Engineer: The target is a gammaproteobacterial D-aminoacyl-tRNA deacylase: MIGLIQRVTSASVKVDEAVVGEIAQGLLVLVGIEKTDIWQNAEKLAQKILNYRVFSDKDDRMNLNVTQVGGEILLVSQFTLTANTSKGNRPGFDPAMPPVVAKDFFHRFCVYMAERYPNKIQVGQFGANMQVSLVNDGPVTFWLQC

The starting antibody Fv is: VH: EVQLQQSGPELVKPGASVKMSCKASGYTLTSGTAHWVKQKPGQGLEWIGYISRAIRETKYNEKFKGKATLTSDKSSSTAYMELSSLTSEDSAVYYCARDEDFEYWGQGTLVTVSA VL: DIVMTQSPATLSVTPGDRVSLSCRASQSVGDGDHWYRQKSHESPRLLIKYASTLLSGIPSRFSGSGSGSDFTLSINSVEPEDVGVYYCQNSMPYNGTFGSGTKLEIK

Folding the sequences together gives this model.
């Protein structure tokens, strides 16, 4: 299970010109779910997102996680993260969990995150044509795979 | 400690509606996800659906679409289920369970549909 | 829809026996199998989540195993307090489907 995290000063998701999720300081997380993922993978990824030290302390060292700075998290489904890009110029998405199953898996993951970091979780709209806006703060971007 | 308190038993006539509640007490349930489960006397468990404010979604078992309506109170950690057009087949105990893992269960609400 | 098939329907045992309860899903559910015990006149109680994770406060004689479509709840040494109906459930990624139950009785 893949979480591409970006440190942001702000991020938002629009669907049909309406904002469906919006955060200030925090993490934009693009989530990829693979055919072979089981719930244990989701729990590990959630813990890694909450604990990954990507925010600066008073000495400008990345020693703080998102919860320590009171940051928000915007979760957006992104099946294209599952692509094997090592061969050719046509992306293949065979590793991606099928959409119907992936939707339930993603929503369950979002609920899991919301329980463990209350009032700080925003969510995109699974399967929609989403316009994702962000200001990457740094930039700082990590590919988390669990 | 999390505790789920459900509303008391209901004795209702066929064709009526009933609305029951499930109030969470404790400081750890803030996601707003509640599942509802039906159990007829001497029978197994049947999932009705869930409501989650965290993901802005309500989902129903297809069998209960049009029968059950799930709502929640944003401010009080209370979930509600309304059953409409009641028949004798709706006589059961109805449980709420929180959160995504069904870790916490209410005591159940007995609904008896009697002419 | 996913069907969760439990066997046996009833299991009569002597205290101290080791027992295994079976649950089969009609298609793969990964590790998305939960196990519950319901004692007479009580709410169901979650024993095991995600096939093998034992809940806090559940005796260590209980264990779960399996993945994909075949799951097992084991009780290492049955005690009289273990009497009840045991349900498996598909909880991830598919919501809410319960098996028909296995009634555990003491001879």
């Amino acid at each position: 299970m893949i979480g591409l995290i970006q440190r942001v000063t702000s991020a938002s998701v629009k669907v049909d010109e309406a904002v469906v999720g919006e955060i200030a300081q925090g993490l934009l997380v693009l989530v990829g779910i693979e055919k072979t993922d089981i719930w244990q993978n989701a729990e590990k990824l959630a813990q890694k997102i909450l604990n990954y030290r990507v925010f600066s302390d008073k000495d400008d060292r990345m020693n703080l996680n998102v919860t320590q700075v009171g940051g928000e998290i915007l979760l957006v489904s992104q099946f294209t993260l599952t692509a094997n890009t090592s061969k050719g110029n046509r992306p293949g998405f065979d590793p991606a969990m099928p959409p119907v199953v992936a939707k339930d898996f993603f929503h369950r993951f979002c609920v899991y995150m919301a329980e463990r970091y209350p009032n700080k979780i925003q969510v995109g709209q699974f399967g929609a044509n989403m316009q994702v806006s962000l200001v990457n703060d740094g930039p700082v971007t990590f590919w988390l795979q669990c | 400690e999390v505790q789920l308190q459900q509303s008391g038993p209901e004795l209702v006539k066929p064709g009526a509606s009933v609305k029951m509640s499930c109030k969470a007490s404790g400081y750890t349930l803030t996601s707003g996800t509640a599942h509802w489960v039906k159990q007829k006397p001497g029978q197994g468990l049947e999932w009705i659906g869930y409501i989650s404010r965290a993901i802005r979604e309500t989902k129903y078992n297809e069998k209960f679409k049009g029968k059950a309506t799930l709502t929640s109170d944003k401010s009080s950690s209370t979930a509600y289920m309304e059953l409409s057009s009641l028949t004798s087949e709706d006589s059961a105990v109805y449980y709420c369970a929180r959160d995504e893992d069904f870790e916490y269960w209410g005591q159940g609400t007995l609904v008896t549909v009697s002419a | 829809d996913i069907v969760m098939t439990q066997s046996p329907a009833t299991l009569s045992v002597t205290p101290g026996d080791r027992v295994s309860l079976s649950c089969r899903a009609s298609q793969s559910v990964g590790d998305g199998d939960h196990w519950y015990r319901q004692k007479s006149h009580e709410s169901p109680r979650l024993l095991i989540k995600y096939a093998s994770t034992l809940l806090s406060g559940i005796p260590s004689r209980f264990s779960g195993s399996g993945s994909g479509s075949d799951f097992t709840l084991s009780i290492n040494s049955v005690e009289p307090e273990d009497v009840g109906v045991y349900y498996c459930q598909n909880s991830m990624p598919y919501n809410g489907t319960f098996g028909s139950g296995t009634k555990l009785e003491i001879k």

How does it sit?

Analyst: These structures and binding effects all come from a model, with nothing measured experimentally. HC and LC mark heavy- and light-chain residues, numbered sequentially along each chain; unprefixed residues are the target's.

The Fv lies across a target helix bearing Asp104, His107, Arg108, Val111 and Glu115. The LC loops also reach Trp39, while HC CDR2 reaches the strand backbone at Val20 and Val123.

Engineer: What does HC E100Y do?

Analyst: HC Glu100, in CDR3, rests against Arg108, Val111 and Tyr112, forming a salt bridge with Arg108 but sitting near negatively charged Glu115. With tyrosine, predicted affinity rises, making this variant the baseline for further edits. The ring lies against Arg108 and Val111, and HC Thr30 gains contact with Glu115. Relief of charge repulsion may outweigh the lost salt bridge.

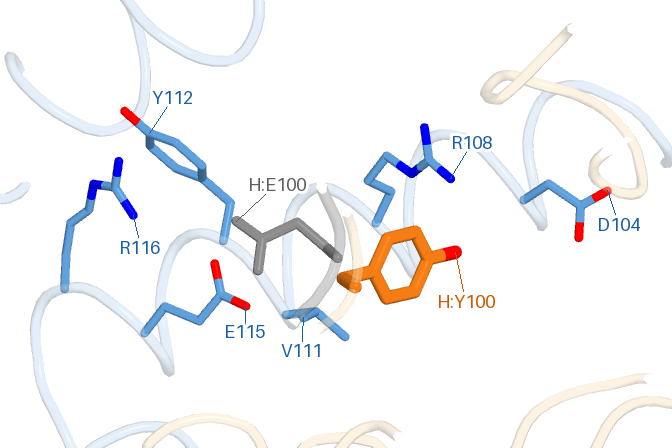
HC E100Y near Arg108, Val111 and Glu115, with the old side chain gray, the new one orange and target residues blue. Each close-up shows one of several predicted models, with close polar atoms joined by dashes; only those that persist from model to model count as bonds in the text.

Engineer: And LC M92L?

Analyst: LC Met92, in CDR3, contacts Trp39, Phe105 and Arg108. Predicted affinity is essentially unchanged, so the baseline keeps methionine. Leucine meets the same residues, suggesting that either hydrophobic side chain serves.

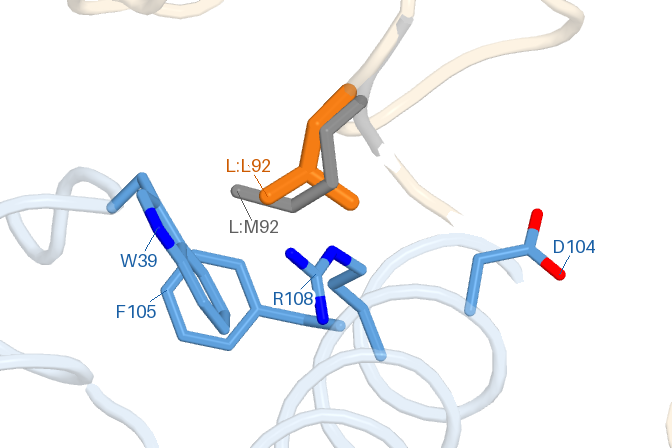
LC M92L beside Trp39, Phe105 and Arg108.

Engineer: What about HC S52R?

Analyst: HC Ser52, in CDR2, only grazes Val111. The variant is a far poorer predicted binder and is dropped. It has no reliably modelled pose, so contacts cannot explain the result, though arginine may simply be too large here.

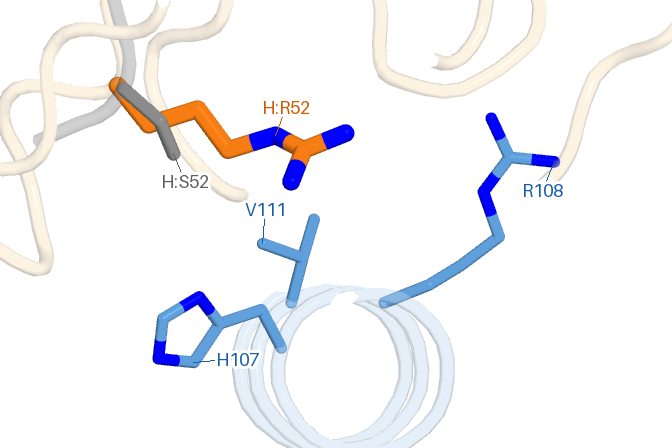
HC S52R near His107, Arg108 and Val111, with the variant overlaid on the earlier design's pose.

Engineer: How does LC Y50W fare?

Analyst: LC Tyr50, in CDR2, leans on Trp39 and hydrogen-bonds to Arg108. Predicted affinity holds roughly level, and tyrosine stays. Tryptophan touches both residues without that hydrogen bond, while LC Met92 loses Trp39. The larger ring's packing may just offset those losses.

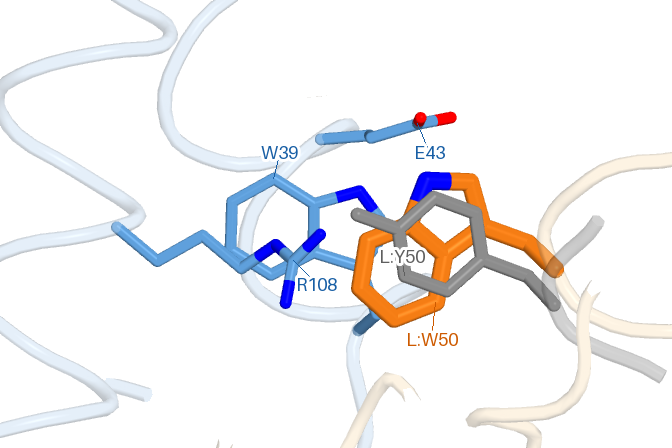
LC Y50W beside Trp39 and Arg108.

Engineer: What happens with HC S31N and LC D31N together?

Analyst: Both lie in CDR1 loops. HC Ser31 hydrogen-bonds to Glu115; LC Asp31 sits against Ile38 and Trp39 and hydrogen-bonds to the backbone of Trp39 and Gln40. Predicted affinity falls sharply, and neither edit is kept. HC Asn31 merely brushes Ala114, LC Asn31 scarcely reaches Trp39 and Gln40, and LC Tyr94 loses Val101. Aspartate accepts backbone hydrogen bonds well, which may matter, but neither edit can be blamed alone.

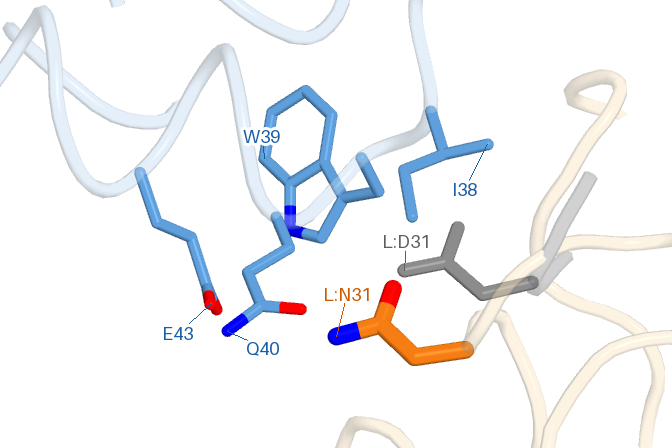
LC D31N near Ile38, Trp39 and Gln40.

Engineer: And HC I55V with HC D99N?

Analyst: HC Ile55, in CDR2, touches His107, Cys110 and Val111, while HC Asp99, in CDR3, puts negative charge near Glu115. This variant is a better predicted binder and becomes the baseline. Valine keeps His107 and Val111, and asparagine settles against Glu115. Removing another repulsion is a plausible reason, although the edits' effects cannot be separated.

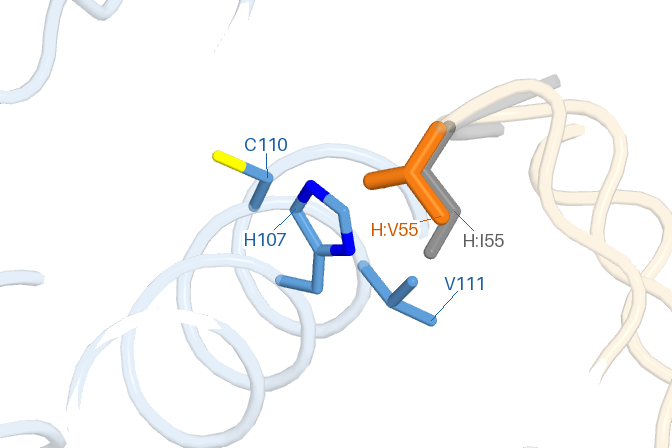
HC I55V beside His107, Cys110 and Val111.

Engineer: What does LC G32F change?

Analyst: LC Gly32, in CDR1, has no consistent target contact. Predicted affinity rises, and phenylalanine joins the baseline. Its ring meets Trp39, Phe105 and Arg108, probably covering surface that glycine leaves open.

Elsewhere, HC Arg56 gains a hydrogen bond to the Val20 backbone and HC Tyr100 one to Asp104, while LC Met92 trades Arg108 for Val101. Asp104 loses both its salt bridge with HC Lys59 and its repulsion with HC Glu57.

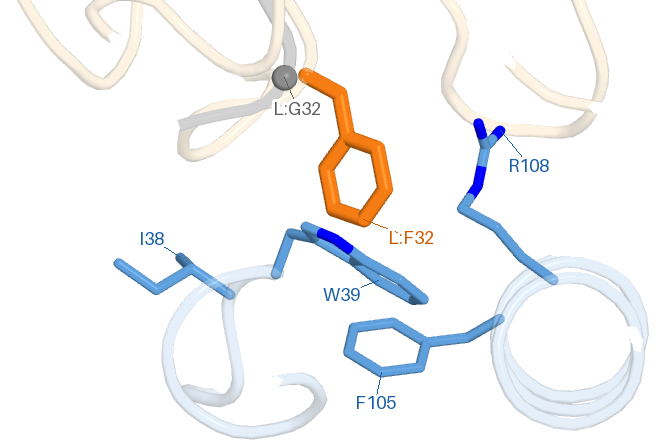
LC G32F near Trp39, Phe105 and Arg108.

Engineer: What about LC S91F?

Analyst: LC Ser91, in CDR3, hydrogen-bonds to Arg108 through both backbone and side chain. The result is a poorer predicted binder, so serine remains. Phenylalanine finds no lasting contact, and HC Tyr100 loses its bond to Asp104. A small polar residue seems better suited to holding Arg108 here.

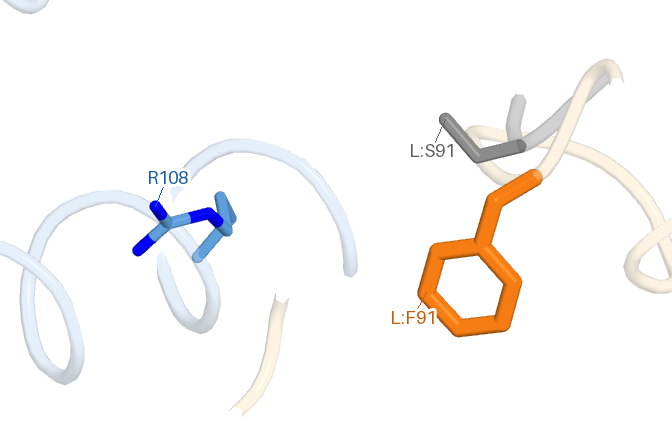
LC S91F with Arg108.

Engineer: And HC D101T?

Analyst: HC Asp101, in CDR3, has only glancing contact with Arg108. Predicted affinity falls steeply, and the baseline stands. Threonine touches Arg108 just as lightly, but the pose shifts. HC Ser31 loses its hydrogen bond to Glu115, and HC Tyr100 loses those to Asp104 and Glu115. The aspartate may therefore support the loop's shape.

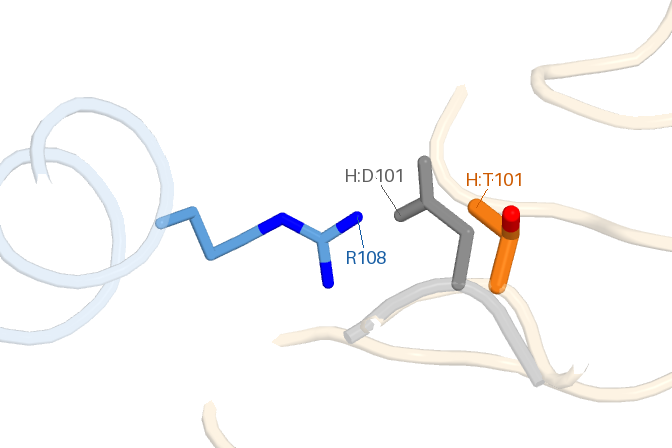
HC D101T with Arg108.

Engineer: How does HC R56I fare?

Analyst: HC Arg56, in CDR2, hydrogen-bonds to the backbone of Val20, Val123 and Gly124. Isoleucine gives a much poorer predicted binder and is discarded. It makes no stable contact, HC Val55 exchanges His107 for Cys110, and HC Tyr100 loses its Asp104 bond. New packing by HC Ala54 and LC Met92 apparently cannot replace arginine's hydrogen bonds.

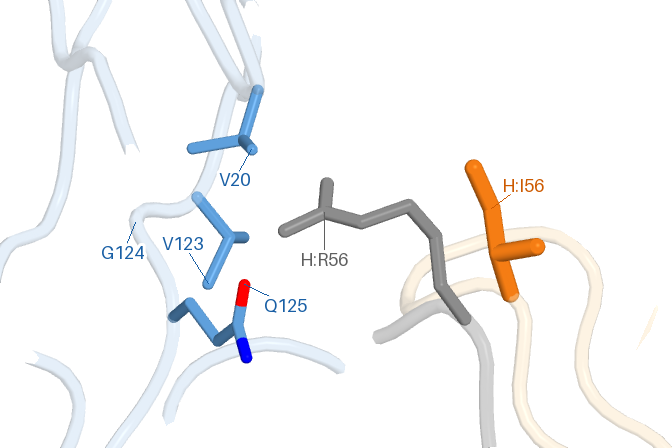
HC R56I near Val20, Val123 and Gly124.

Engineer: And HC R56Y?

Analyst: This replaces the same backbone-bonding arginine. Predicted affinity again falls far, so arginine stays. Tyrosine finds no steady partner, and HC Val55 and HC Tyr100 change as before. Both variants suggest that this backbone calls for arginine's reach and multiple hydrogen-bond donors.

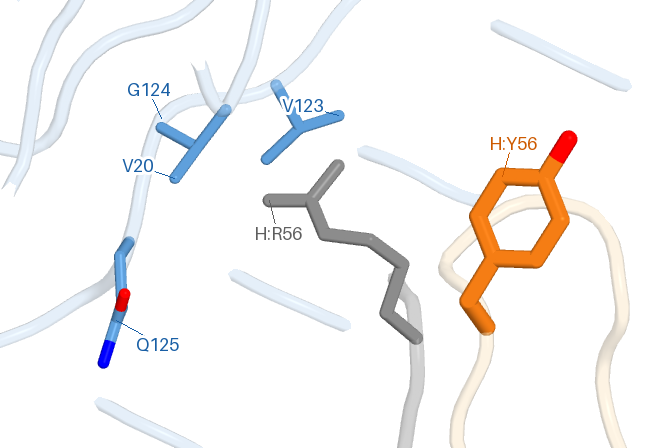
HC R56Y near Val20, Val123 and Gly124.

Engineer: What does HC S52T do?

Analyst: HC Ser52 still just skims Val111. Predicted affinity falls, and serine is retained. Threonine also skims Val111, and HC Val55 gains Cys110, but hydrogen bonds from HC Arg56 to Val20 and LC Tyr94 to Asp104 disappear. Together with HC S52R, this suggests little room for extra bulk.

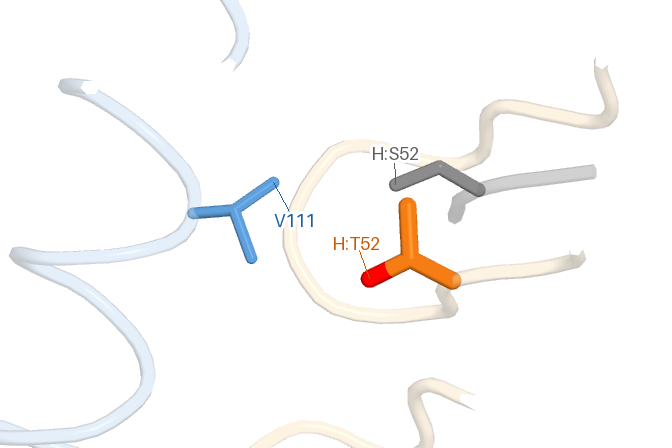
HC S52T with Val111.

Engineer: What about LC Y94P?

Analyst: LC Tyr94, in CDR3, lies against Asp104 and hydrogen-bonds to it through its own backbone. The variant is a poorer predicted binder and is set aside. Proline holds no target contact, plausibly because it lacks both the backbone NH and the aromatic ring.

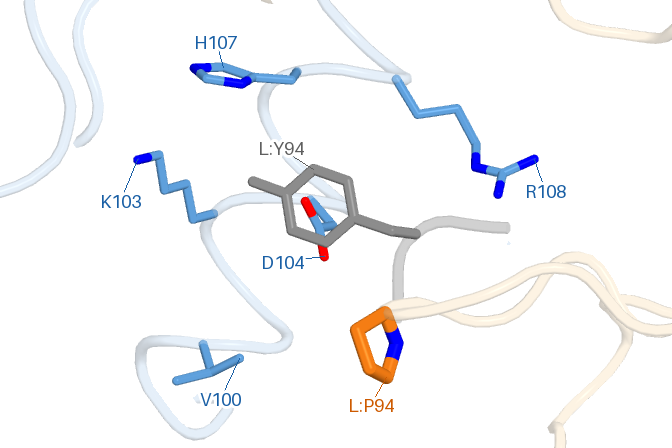
LC Y94P near Lys103, Asp104 and His107.

Engineer: And HC A54L?

Analyst: HC Ala54, in CDR2, lightly touches Val111, Ala114 and Val123. Predicted affinity rises, and this becomes the baseline. Leucine nestles against Cys110, Val111 and Val123, probably filling a hydrophobic space between helix and strand. HC Glu57 and HC Tyr100 gain packing against His107, although HC Val55 loses Val111 and the hydrogen bonds from HC Ser31 to Glu115 and HC Tyr100 to Asp104 go.

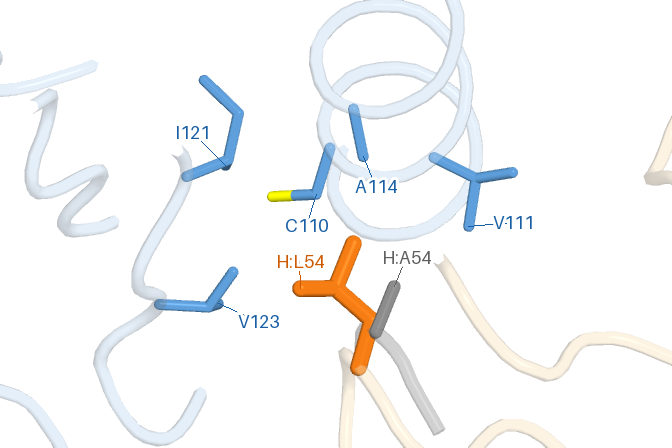
HC A54L beside Cys110, Val111 and Val123.

Engineer: What happens with LC F32P?

Analyst: LC Phe32 covers Trp39, Phe105 and Arg108. Predicted affinity falls heavily, so phenylalanine stays. Proline makes no persistent contact, LC Asp31 loses Ile38 and its bond to Gln40, and HC Tyr100 loses His107. HC Thr30 gains Asn119, and Asp104 regains its salt bridge and repulsion. Like glycine, proline probably leaves the aromatic patch uncovered, and it may also distort the loop.

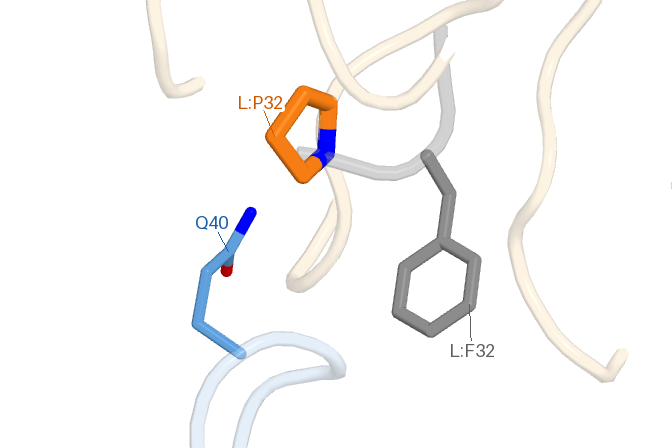
LC F32P near Gln40, with the old binder overlaid on the new pose.

Engineer: Which design is best overall?

Analyst: The one carrying HC A54L, HC I55V, HC D99N, HC E100Y and LC G32F. It is a far better predicted binder than the start, with a confidently modelled interface: VH: EVQLQQSGPELVKPGASVKMSCKASGYTLTSGTAHWVKQKPGQGLEWIGYISRLVRETKYNEKFKGKATLTSDKSSSTAYMELSSLTSEDSAVYYCARNYDFEYWGQGTLVTVSA VL: DIVMTQSPATLSVTPGDRVSLSCRASQSVGDFDHWYRQKSHESPRLLIKYASTLLSGIPSRFSGSGSGSDFTLSINSVEPEDVGVYYCQNSMPYNGTFGSGTKLEIK

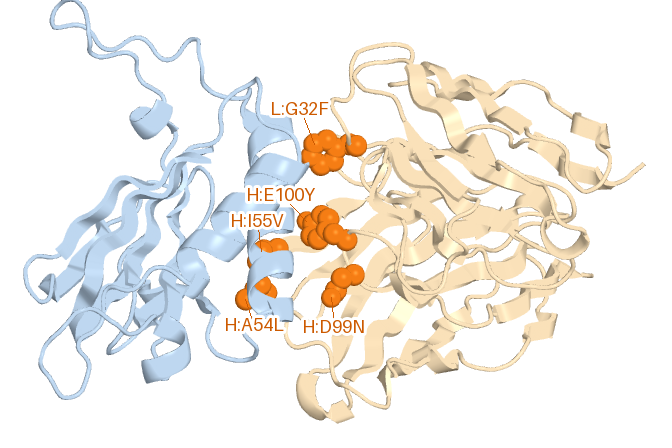
The final complex, with the target pale blue, the binder pale orange and side chains that differ from the start as orange spheres.

Engineer: What does this target want from a binder?

Analyst: The predictions favor an aromatic ring at LC 32 against Trp39, Phe105 and Arg108, another at HC 100 along the helix, and a leucine-sized hydrophobic side chain at HC 54. Near Glu115 they favor neutral residues over acids, though the evidence for HC Asn99 comes from a paired edit.

They also favor keeping the hydrogen bonds: HC Arg56 and probably LC Asp31 to the target backbone, LC Ser91 to Arg108, and the LC Tyr94 backbone to Asp104. They disfavor bulk at HC 52 or LC 91, proline at LC 32 or LC 94, and threonine in place of HC Asp101, even though that aspartate hardly meets the target.